Researcher: The target is a nuclease homologue from Alphaproteobacteria, possibly one domain of it, with the sequence MLTAAIIVCASLYAIDGDTAKCDGTNLRMLGDGTPYVDGVDTPESGKRAKCPYERQLAEKATRRFAELLRDPNLTIEDSGERGPFNRPLVRFRLGDGRTAGAILLSEDLARVWHRGRHIDWCR

The starting design is an 81-residue minibinder: MLIDKFKKGNAEFYLYKLNNGFYRLAFDFKGRRYRGPPIPRSEFSSIEELKRLASKRALERLKEIGYDDEELFSILRSVIQ

The two are predicted to dock like this:
Amino acid sequence: MLTAAIIVCASLYAIDGDTAKCDGTNLRMLGDGTPYVDGVDTPESGKRAKCPYERQLAEKATRRFAELLRDPNLTIEDSGERGPFNRPLVRFRLGDGRTAGAILLSEDLARVWHRGRHIDWCR
Amino acid sequence: MLIDKFKKGNAEFYLYKLNNGFYRLAFDFKGRRYRGPPIPRSEFSSIEELKRLASKRALERLKEIGYDDEELFSILRSVIQ
Repeated sequence: MLTAAIIVCASLYAIDGDTAKCDGTNLRMLGDGTPYVDGVDTPESGKRAKCPYERQLAEKATRRFAELLRDPNLTIEDSGERGPFNRPLVRFRLGDGRTAGAILLSEDLARVWHRGRHIDWCR
Repeated sequence: MLIDKFKKGNAEFYLYKLNNGFYRLAFDFKGRRYRGPPIPRSEFSSIEELKRLASKRALERLKEIGYDDEELFSILRSVIQ
């Protein structure tokens, strides 16, 4: 019947625009596709940012993701896939049915990520 | 749907009615959002009773999964009374 696992978190907060910490475990956001092919990436913050614009977008993406994670109806759908460092790849589903990944993509705070492709936030 | 908001210590609490008709306490403490387990409508008869019950269950859940923050626990106990 139900095939997707739901992750339950007592503590849930955004680390950056595409990663949340759930009770000590880092959860990596999926967009609307499969991991490693149709993932989502957000700008790098701090010293990893390649330009001021990227840093500014990273701050916005993180704040927006944090806002979305506050949805009291939020569910966390475990894809069953794991990424680097054995992080669960998950969808953060809001009460209205949208995912956090889709929202960030629509607001230009995230871009579709493809294995082997580089994202240049400064262009 | 937000049905109540209150402060206790340095934590800010939010009480919600969920889309499925259950109720949930969430709270912000030191920049992190915490979420208690859902509470069925049948388990309480007032908003004040819900606050106490939901806080008790949130405290129990946090201890169960290994949290050890006495400041947070003290705040939750003060809501439970």

Which part of the target matters here?

Modeller: The site covers the stretch from V8 to Y13, which runs from loop into strand, the helical L69 and R70, and the loop from D71 to L74, with D23 and G95 in other loops. The starting binder cannot be placed reliably on the target. All structures and outcomes here come from computation, and none from an assay.

Researcher: How does Y16->E/L18->Q/R35->E look for binding?

Modeller: Poor; predicted binding deteriorates. Binder positions 16 and 18, on strand 2, trade hydrophobic side chains for polar ones, and position 35, on strand 4, reverses its charge. Neither version docks convincingly, so no particular contact can be blamed.

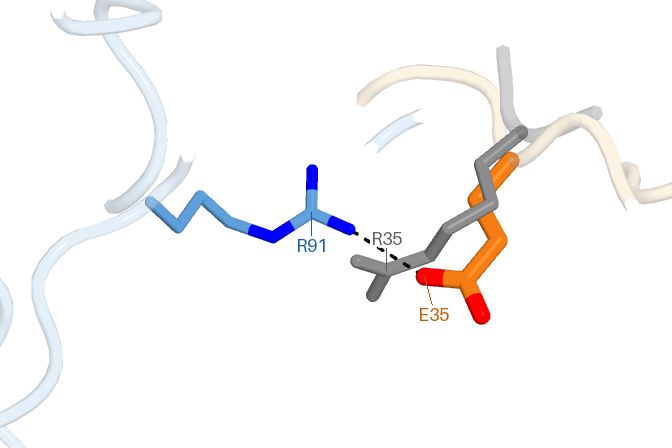
R35->E near target R91, with the starting binder laid onto the mutant's pose; in close-ups the old side chain is gray, the new one orange and target residues blue. Dashes in these pictures mark polar contacts in a single prediction; only those that persist from model to model count as bonds in the text.

Researcher: Does binding survive R33->I intact?

Modeller: No, it is predicted to weaken. A long, positive side chain on binder strand 4 becomes a branched hydrophobic one. The pose stays uncertain, so hydrophobicity alone at this position seems insufficient to settle it.

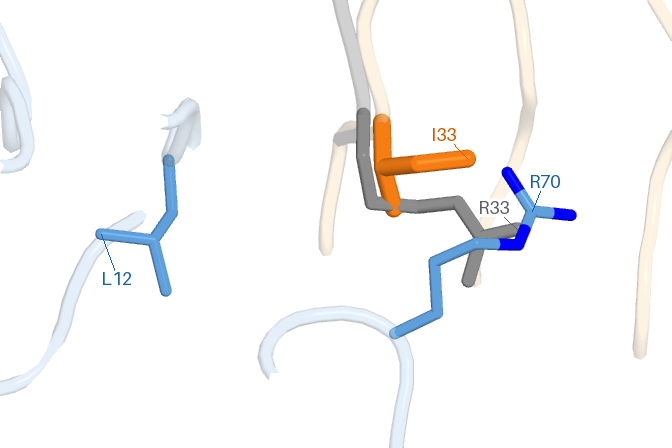
R33->I with target L12 and R70.

Researcher: Suppose D28->T/R32->L were introduced. What would happen to binding?

Modeller: It would probably weaken, by the prediction. The binder gives up a negative charge on strand 3 and a positive one on strand 4, and there is still no dependable interface to explain the decline.

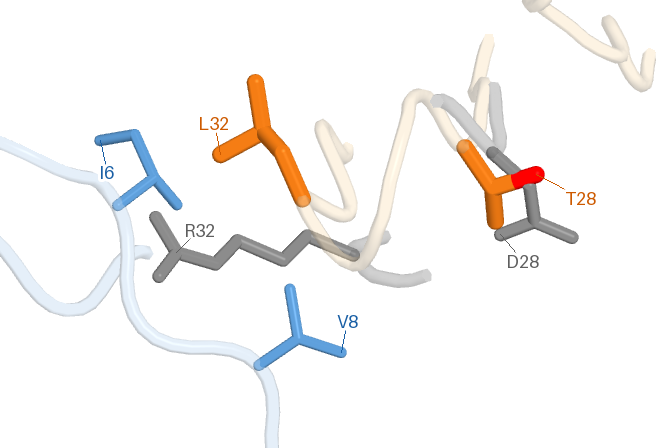
D28->T/R32->L near target I6 and V8, with the starting binder laid onto the mutant's pose.

Researcher: True or false: Y16->I/R33->K/R35->F would cost the binder some binding.

Modeller: True, the model expects a loss. Strand 2 loses an aromatic ring, while strand 4 gains one at 35 and keeps its charge at 33. With the placement unresolved, these effects cannot be separated.

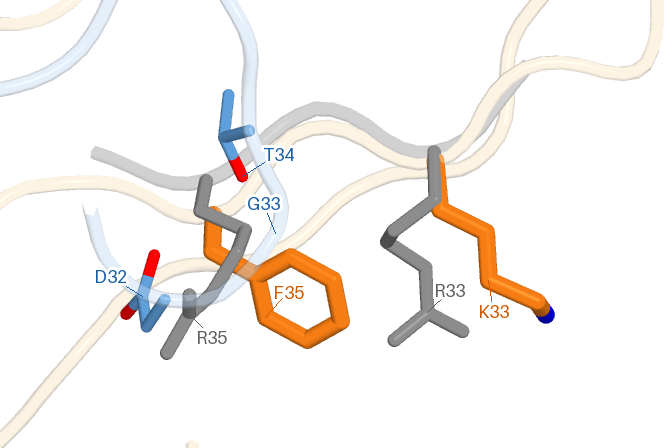
R33->K/R35->F near target D32, G33 and T34, with the starting binder laid onto the mutant's pose.

Researcher: What happens to affinity with R24->M/R35->M/L62->V?

Modeller: Predicted affinity falls. The methionines on binder strands 3 and 4 keep much of arginine's reach but lack its charge and hydrogen-bond donors, and valine shortens a side chain in helix 1. The docking is too doubtful to say which matters.

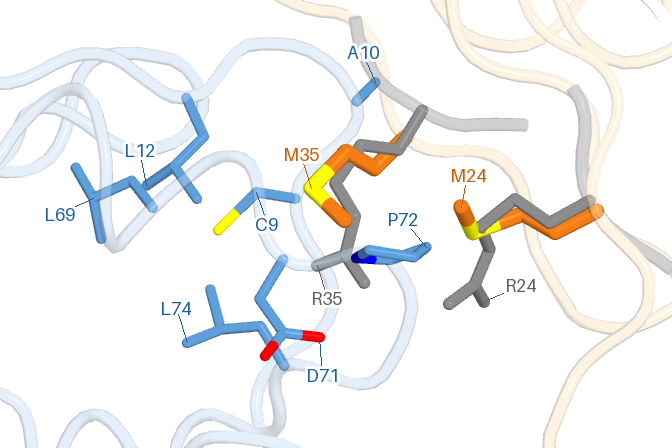
R24->M/R35->M with target C9, A10, L12, L69, D71, P72 and L74.

Researcher: Does Y16->A/Y34->L reduce binding?

Modeller: Yes, computed binding drops. The binder loses aromatic rings from strands 2 and 4, which may leave less surface to lay against a partner. That is only a guess without a trustworthy pose.

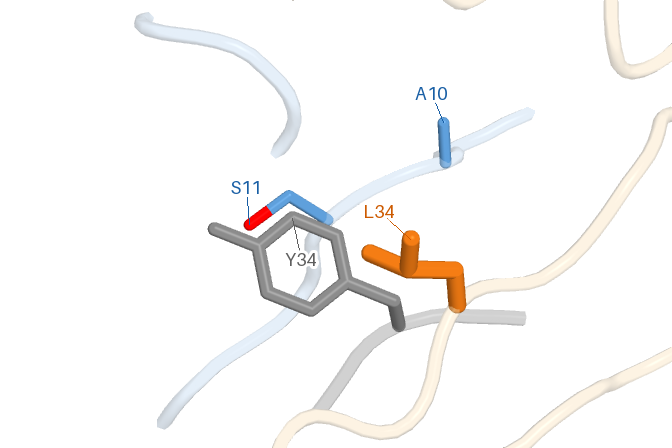
Y34->L with target A10 and S11.

Researcher: How does R33->K look by itself?

Modeller: Poor; modelled binding deteriorates. Lysine keeps the positive charge on strand 4 but lacks arginine's flat guanidinium group. Both versions remain unsettled on the target, so the difference has no clear structural cause.

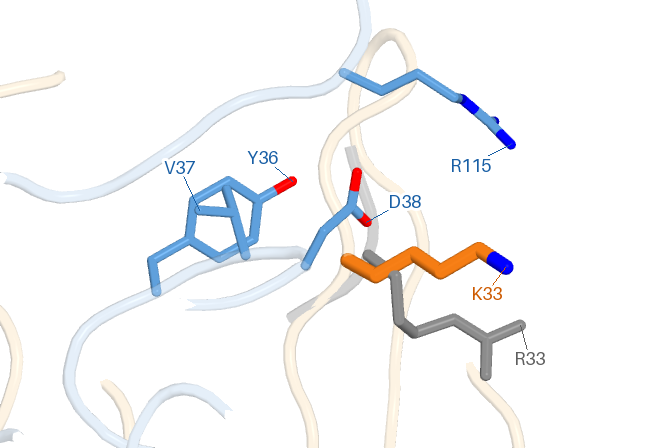
R33->K near target Y36, V37, D38 and R115, with the starting binder laid onto the mutant's pose.

Researcher: How does binding come through F22->N/R33->Y?

Modeller: It improves greatly in the prediction, and a well-defined pose emerges. Binder Y33 forms a main-chain hydrogen bond with target L12, as neighbouring strands do in a sheet. It also lies against target R70 and hydrogen-bonds to that residue's backbone.

Tyrosine plausibly suits this spot because its ring can rest along an arginine while its hydroxyl reaches a backbone carbonyl, a combination that arginine, lysine and isoleucine lack. Binder N22, on strand 3, makes no lasting contact, but it could act indirectly, so the credit belongs to the pair. This mutant becomes the best design so far.

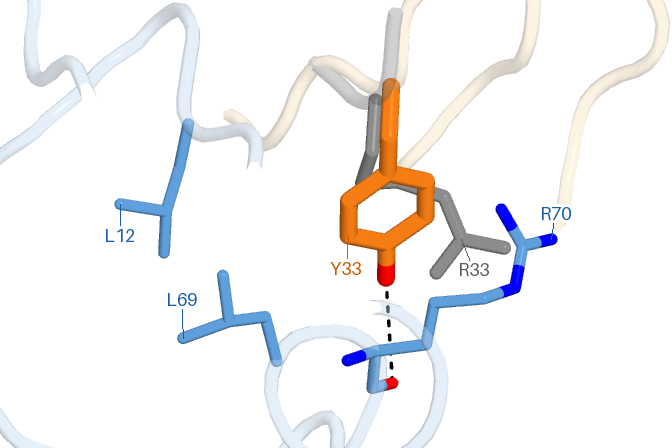
R33->Y with target L12, L69 and R70.

Researcher: Suppose S55->T were added to that design. What would happen?

Modeller: Predicted binding would improve. Threonine adds a methyl group in binder helix 1, but neither it nor serine consistently touches the target, so the contacts don't explain the gain. The edit is kept.

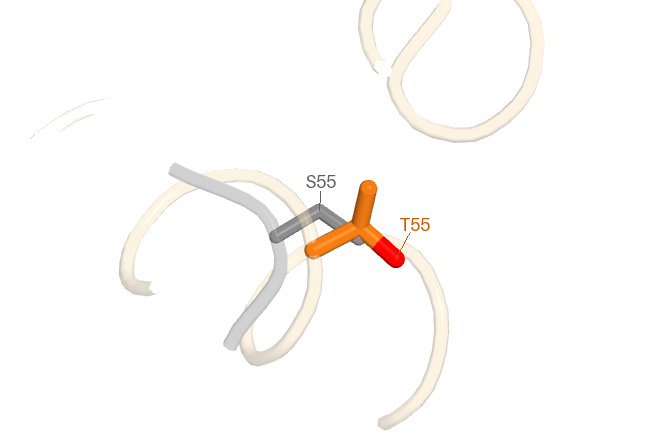
S55->T, with no target residue close enough to be drawn.

Researcher: True or false: G36->M/P37->R/Y67->I would cost some binding.

Modeller: False; the binder is predicted to gain. Its G36, on strand 4, and P37, in the following loop, make no persistent contacts, whereas M36 rests on target A10 and R37 on target V8. Binder R35 also comes to lie against target L74. Position 67, in a binder loop, stays out of the interface.

Longer side chains probably help cover these small hydrophobic residues, although no single edit is isolated. All three are carried into the best design so far.

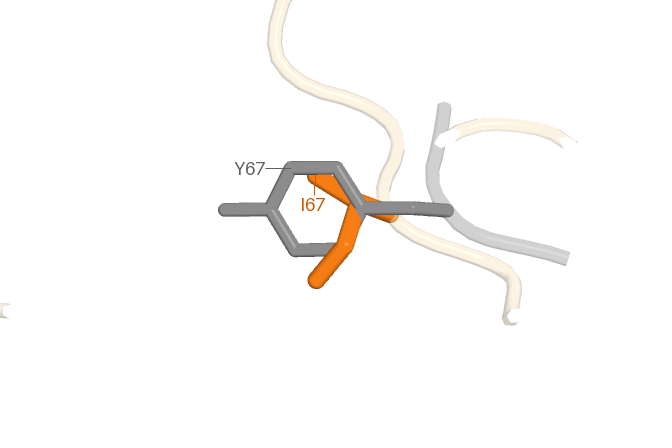
Y67->I, with no target residue close enough to be drawn.

Researcher: What happens to affinity with L18->I/Y33->V/R61->K?

Modeller: Predicted affinity falls sharply, and the pose becomes unreliable. In the best design so far, binder L18 leans on target P72, Y33 engages L12 and R70, and R61, in helix 1, forms a salt bridge with target D23. The edits at 18 and 61 are conservative, while valine has neither tyrosine's reach nor its hydroxyl. That makes position 33 the leading suspect, though the others may contribute.

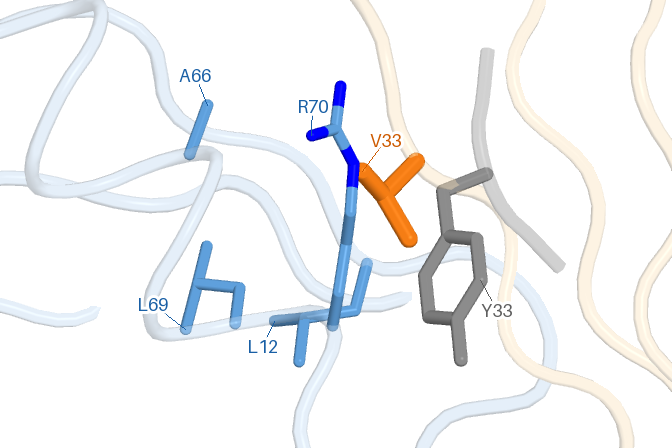
Y33->V with target L12, A66, L69 and R70.

Researcher: Does Y33->D/Y34->I reduce binding?

Modeller: Yes, severely in the model, which can no longer place the binder with confidence. The edits remove the strand 4 rings that lie against target R70 and S11, respectively. Aspartate might seem a natural partner for R70, but its charge does not rescue this mutant. The likely need is for a broad side chain that can also hydrogen-bond.

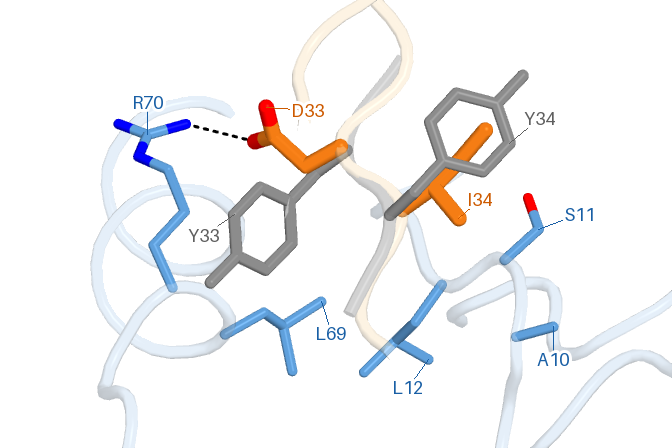
Y33->D/Y34->I with target A10, S11, L12, L69 and R70.

Researcher: How does L18->M/R35->I/A58->V look for binding?

Modeller: Very poor; predicted binding deteriorates a great deal. Binder R35 makes a main-chain hydrogen bond with target A10, lies against L74 and hydrogen-bonds to L74's backbone. I35 loses all of that and touches target L12 instead. At binder position 18, contact shifts from target P72 to N73, while position 58, in helix 1, stays clear.

Binder R24 picks up a hydrogen bond to the L74 backbone and R61 meets target A10, but these do not compensate. Isoleucine's side chain cannot hydrogen-bond, and losing the links at 35 is a plausible cause.

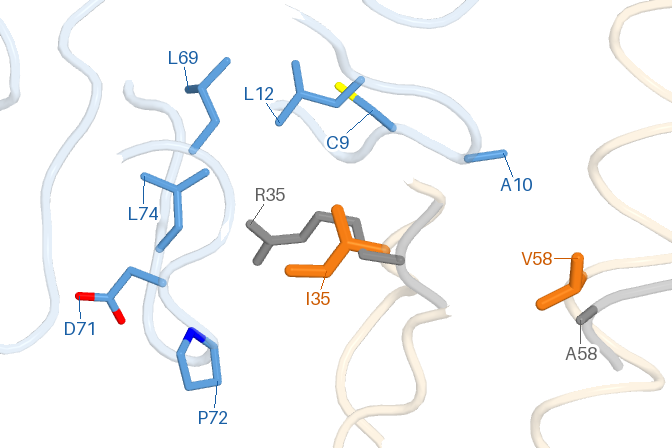
R35->I/A58->V with target C9, A10, L12, L69, D71, P72 and L74.

Researcher: Does binding survive F29->Y/R32->K/I65->R intact?

Modeller: No, it is expected to weaken drastically. Binder position 29, on strand 3, remains off the interface, and K32 sits against target Y13 as R32 does. In helix 1, R65 keeps isoleucine's contact with target D23 and adds a salt bridge to it. Binder R35 and R61 also gain contacts, with target L12 and A10 respectively.

These contacts don't account for the loss. Crowding another positive charge beside R61 could be costly, but that is speculation. An extra salt bridge is no guarantee of a better design.

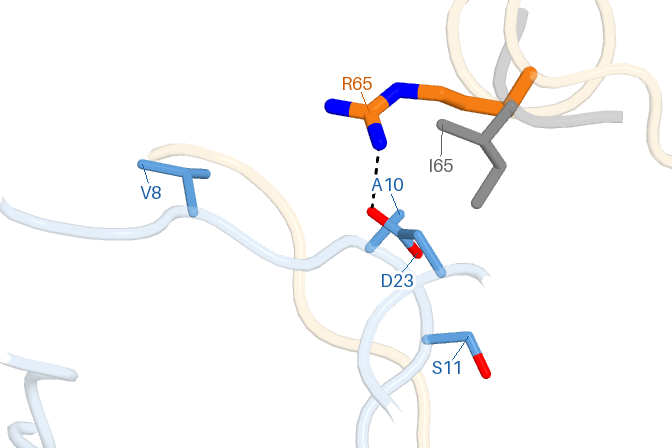
I65->R with target V8, A10, S11 and D23.

Researcher: Suppose R37->N were introduced. What would happen?

Modeller: Probably little change in predicted binding. Arginine in this binder loop lies against target V8, and the shorter asparagine only grazes it. That suggests the contact contributes little, and that the earlier gain does not depend on arginine specifically. The best design so far keeps R37.

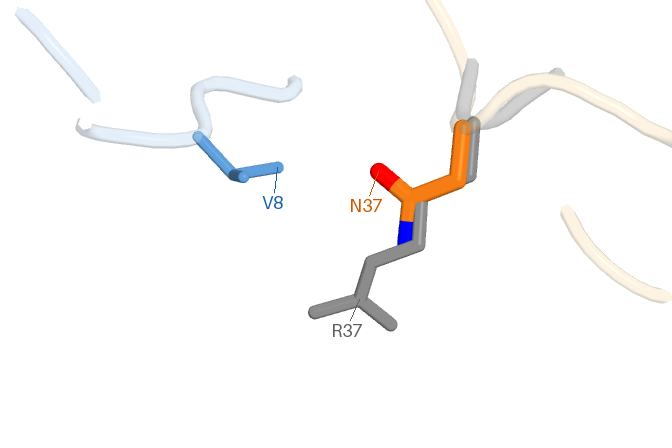
R37->N with target V8.

Researcher: True or false: L18->N/N19->Q/D28->W would cost some binding.

Modeller: True, a large loss is predicted, and the pose dissolves into uncertainty. Binder L18 normally covers target P72, and asparagine is a poor match for that nonpolar ring. Binder N19, in the adjoining loop, nestles against target N73 with hydrogen bonds, including through the backbone, and the longer glutamine may upset that fit. Tryptophan cannot replace the salt bridge from binder D28 to target R70. Any of these could be responsible.

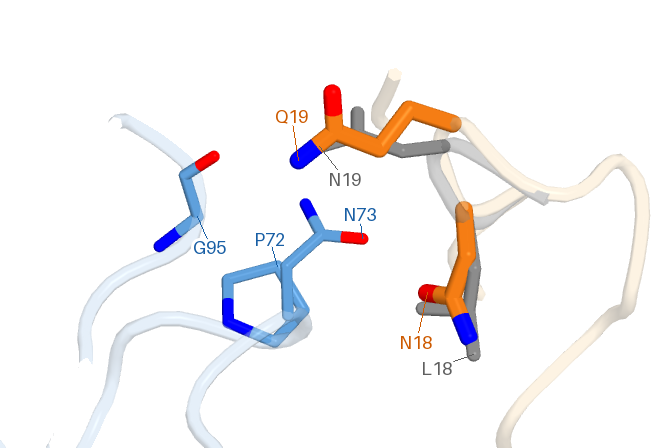
L18->N/N19->Q near target P72, N73 and G95, with the mutant laid onto the earlier design's pose.

Researcher: Which design comes out best overall?

Modeller: The one carrying F22->N/R33->Y/G36->M/P37->R/S55->T/Y67->I. It has a confidently modelled interface and far better predicted binding than the start. Its sequence is MLIDKFKKGNAEFYLYKLNNGNYRLAFDFKGRYYRMRPIPRSEFSSIEELKRLATKRALERLKEIGIDDEELFSILRSVIQ

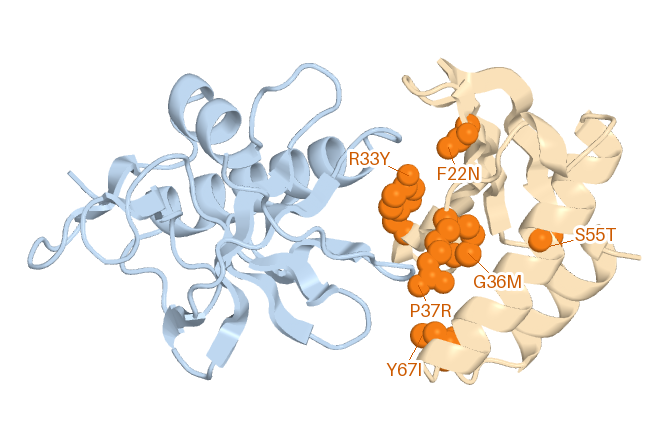
The final complex, with the target pale blue, the binder pale orange and side chains that differ from the start as orange spheres.

Researcher: What does this target want from a binder?

Modeller: The predictions favor a strand running alongside target A10 to L12, held by main-chain hydrogen bonds from binder positions 33 and 35. They favor tyrosine at 33, against target R70, and arginine at 35, reaching L74 and its backbone. Around these, binder R32, Y34 and M36 cover target Y13, S11 and A10, while position 37 tolerates arginine or asparagine.

At the target's P72 and N73 loop, the favored design offers nonpolar surface from binder Y16 and L18, and hydrogen bonds from N19 and R24. Binder D28 pairs with target R70, and binder R61 with target D23, which I65 also touches.

The predictions argue against small or non-aromatic side chains at 33, replacing the arginine at 35, disturbing the contacts at 18, 19 and 28 together, and adding charge at 65 just to gain a salt bridge. Most of this evidence comes from combined edits, so it supports the overall arrangement more firmly than any one residue.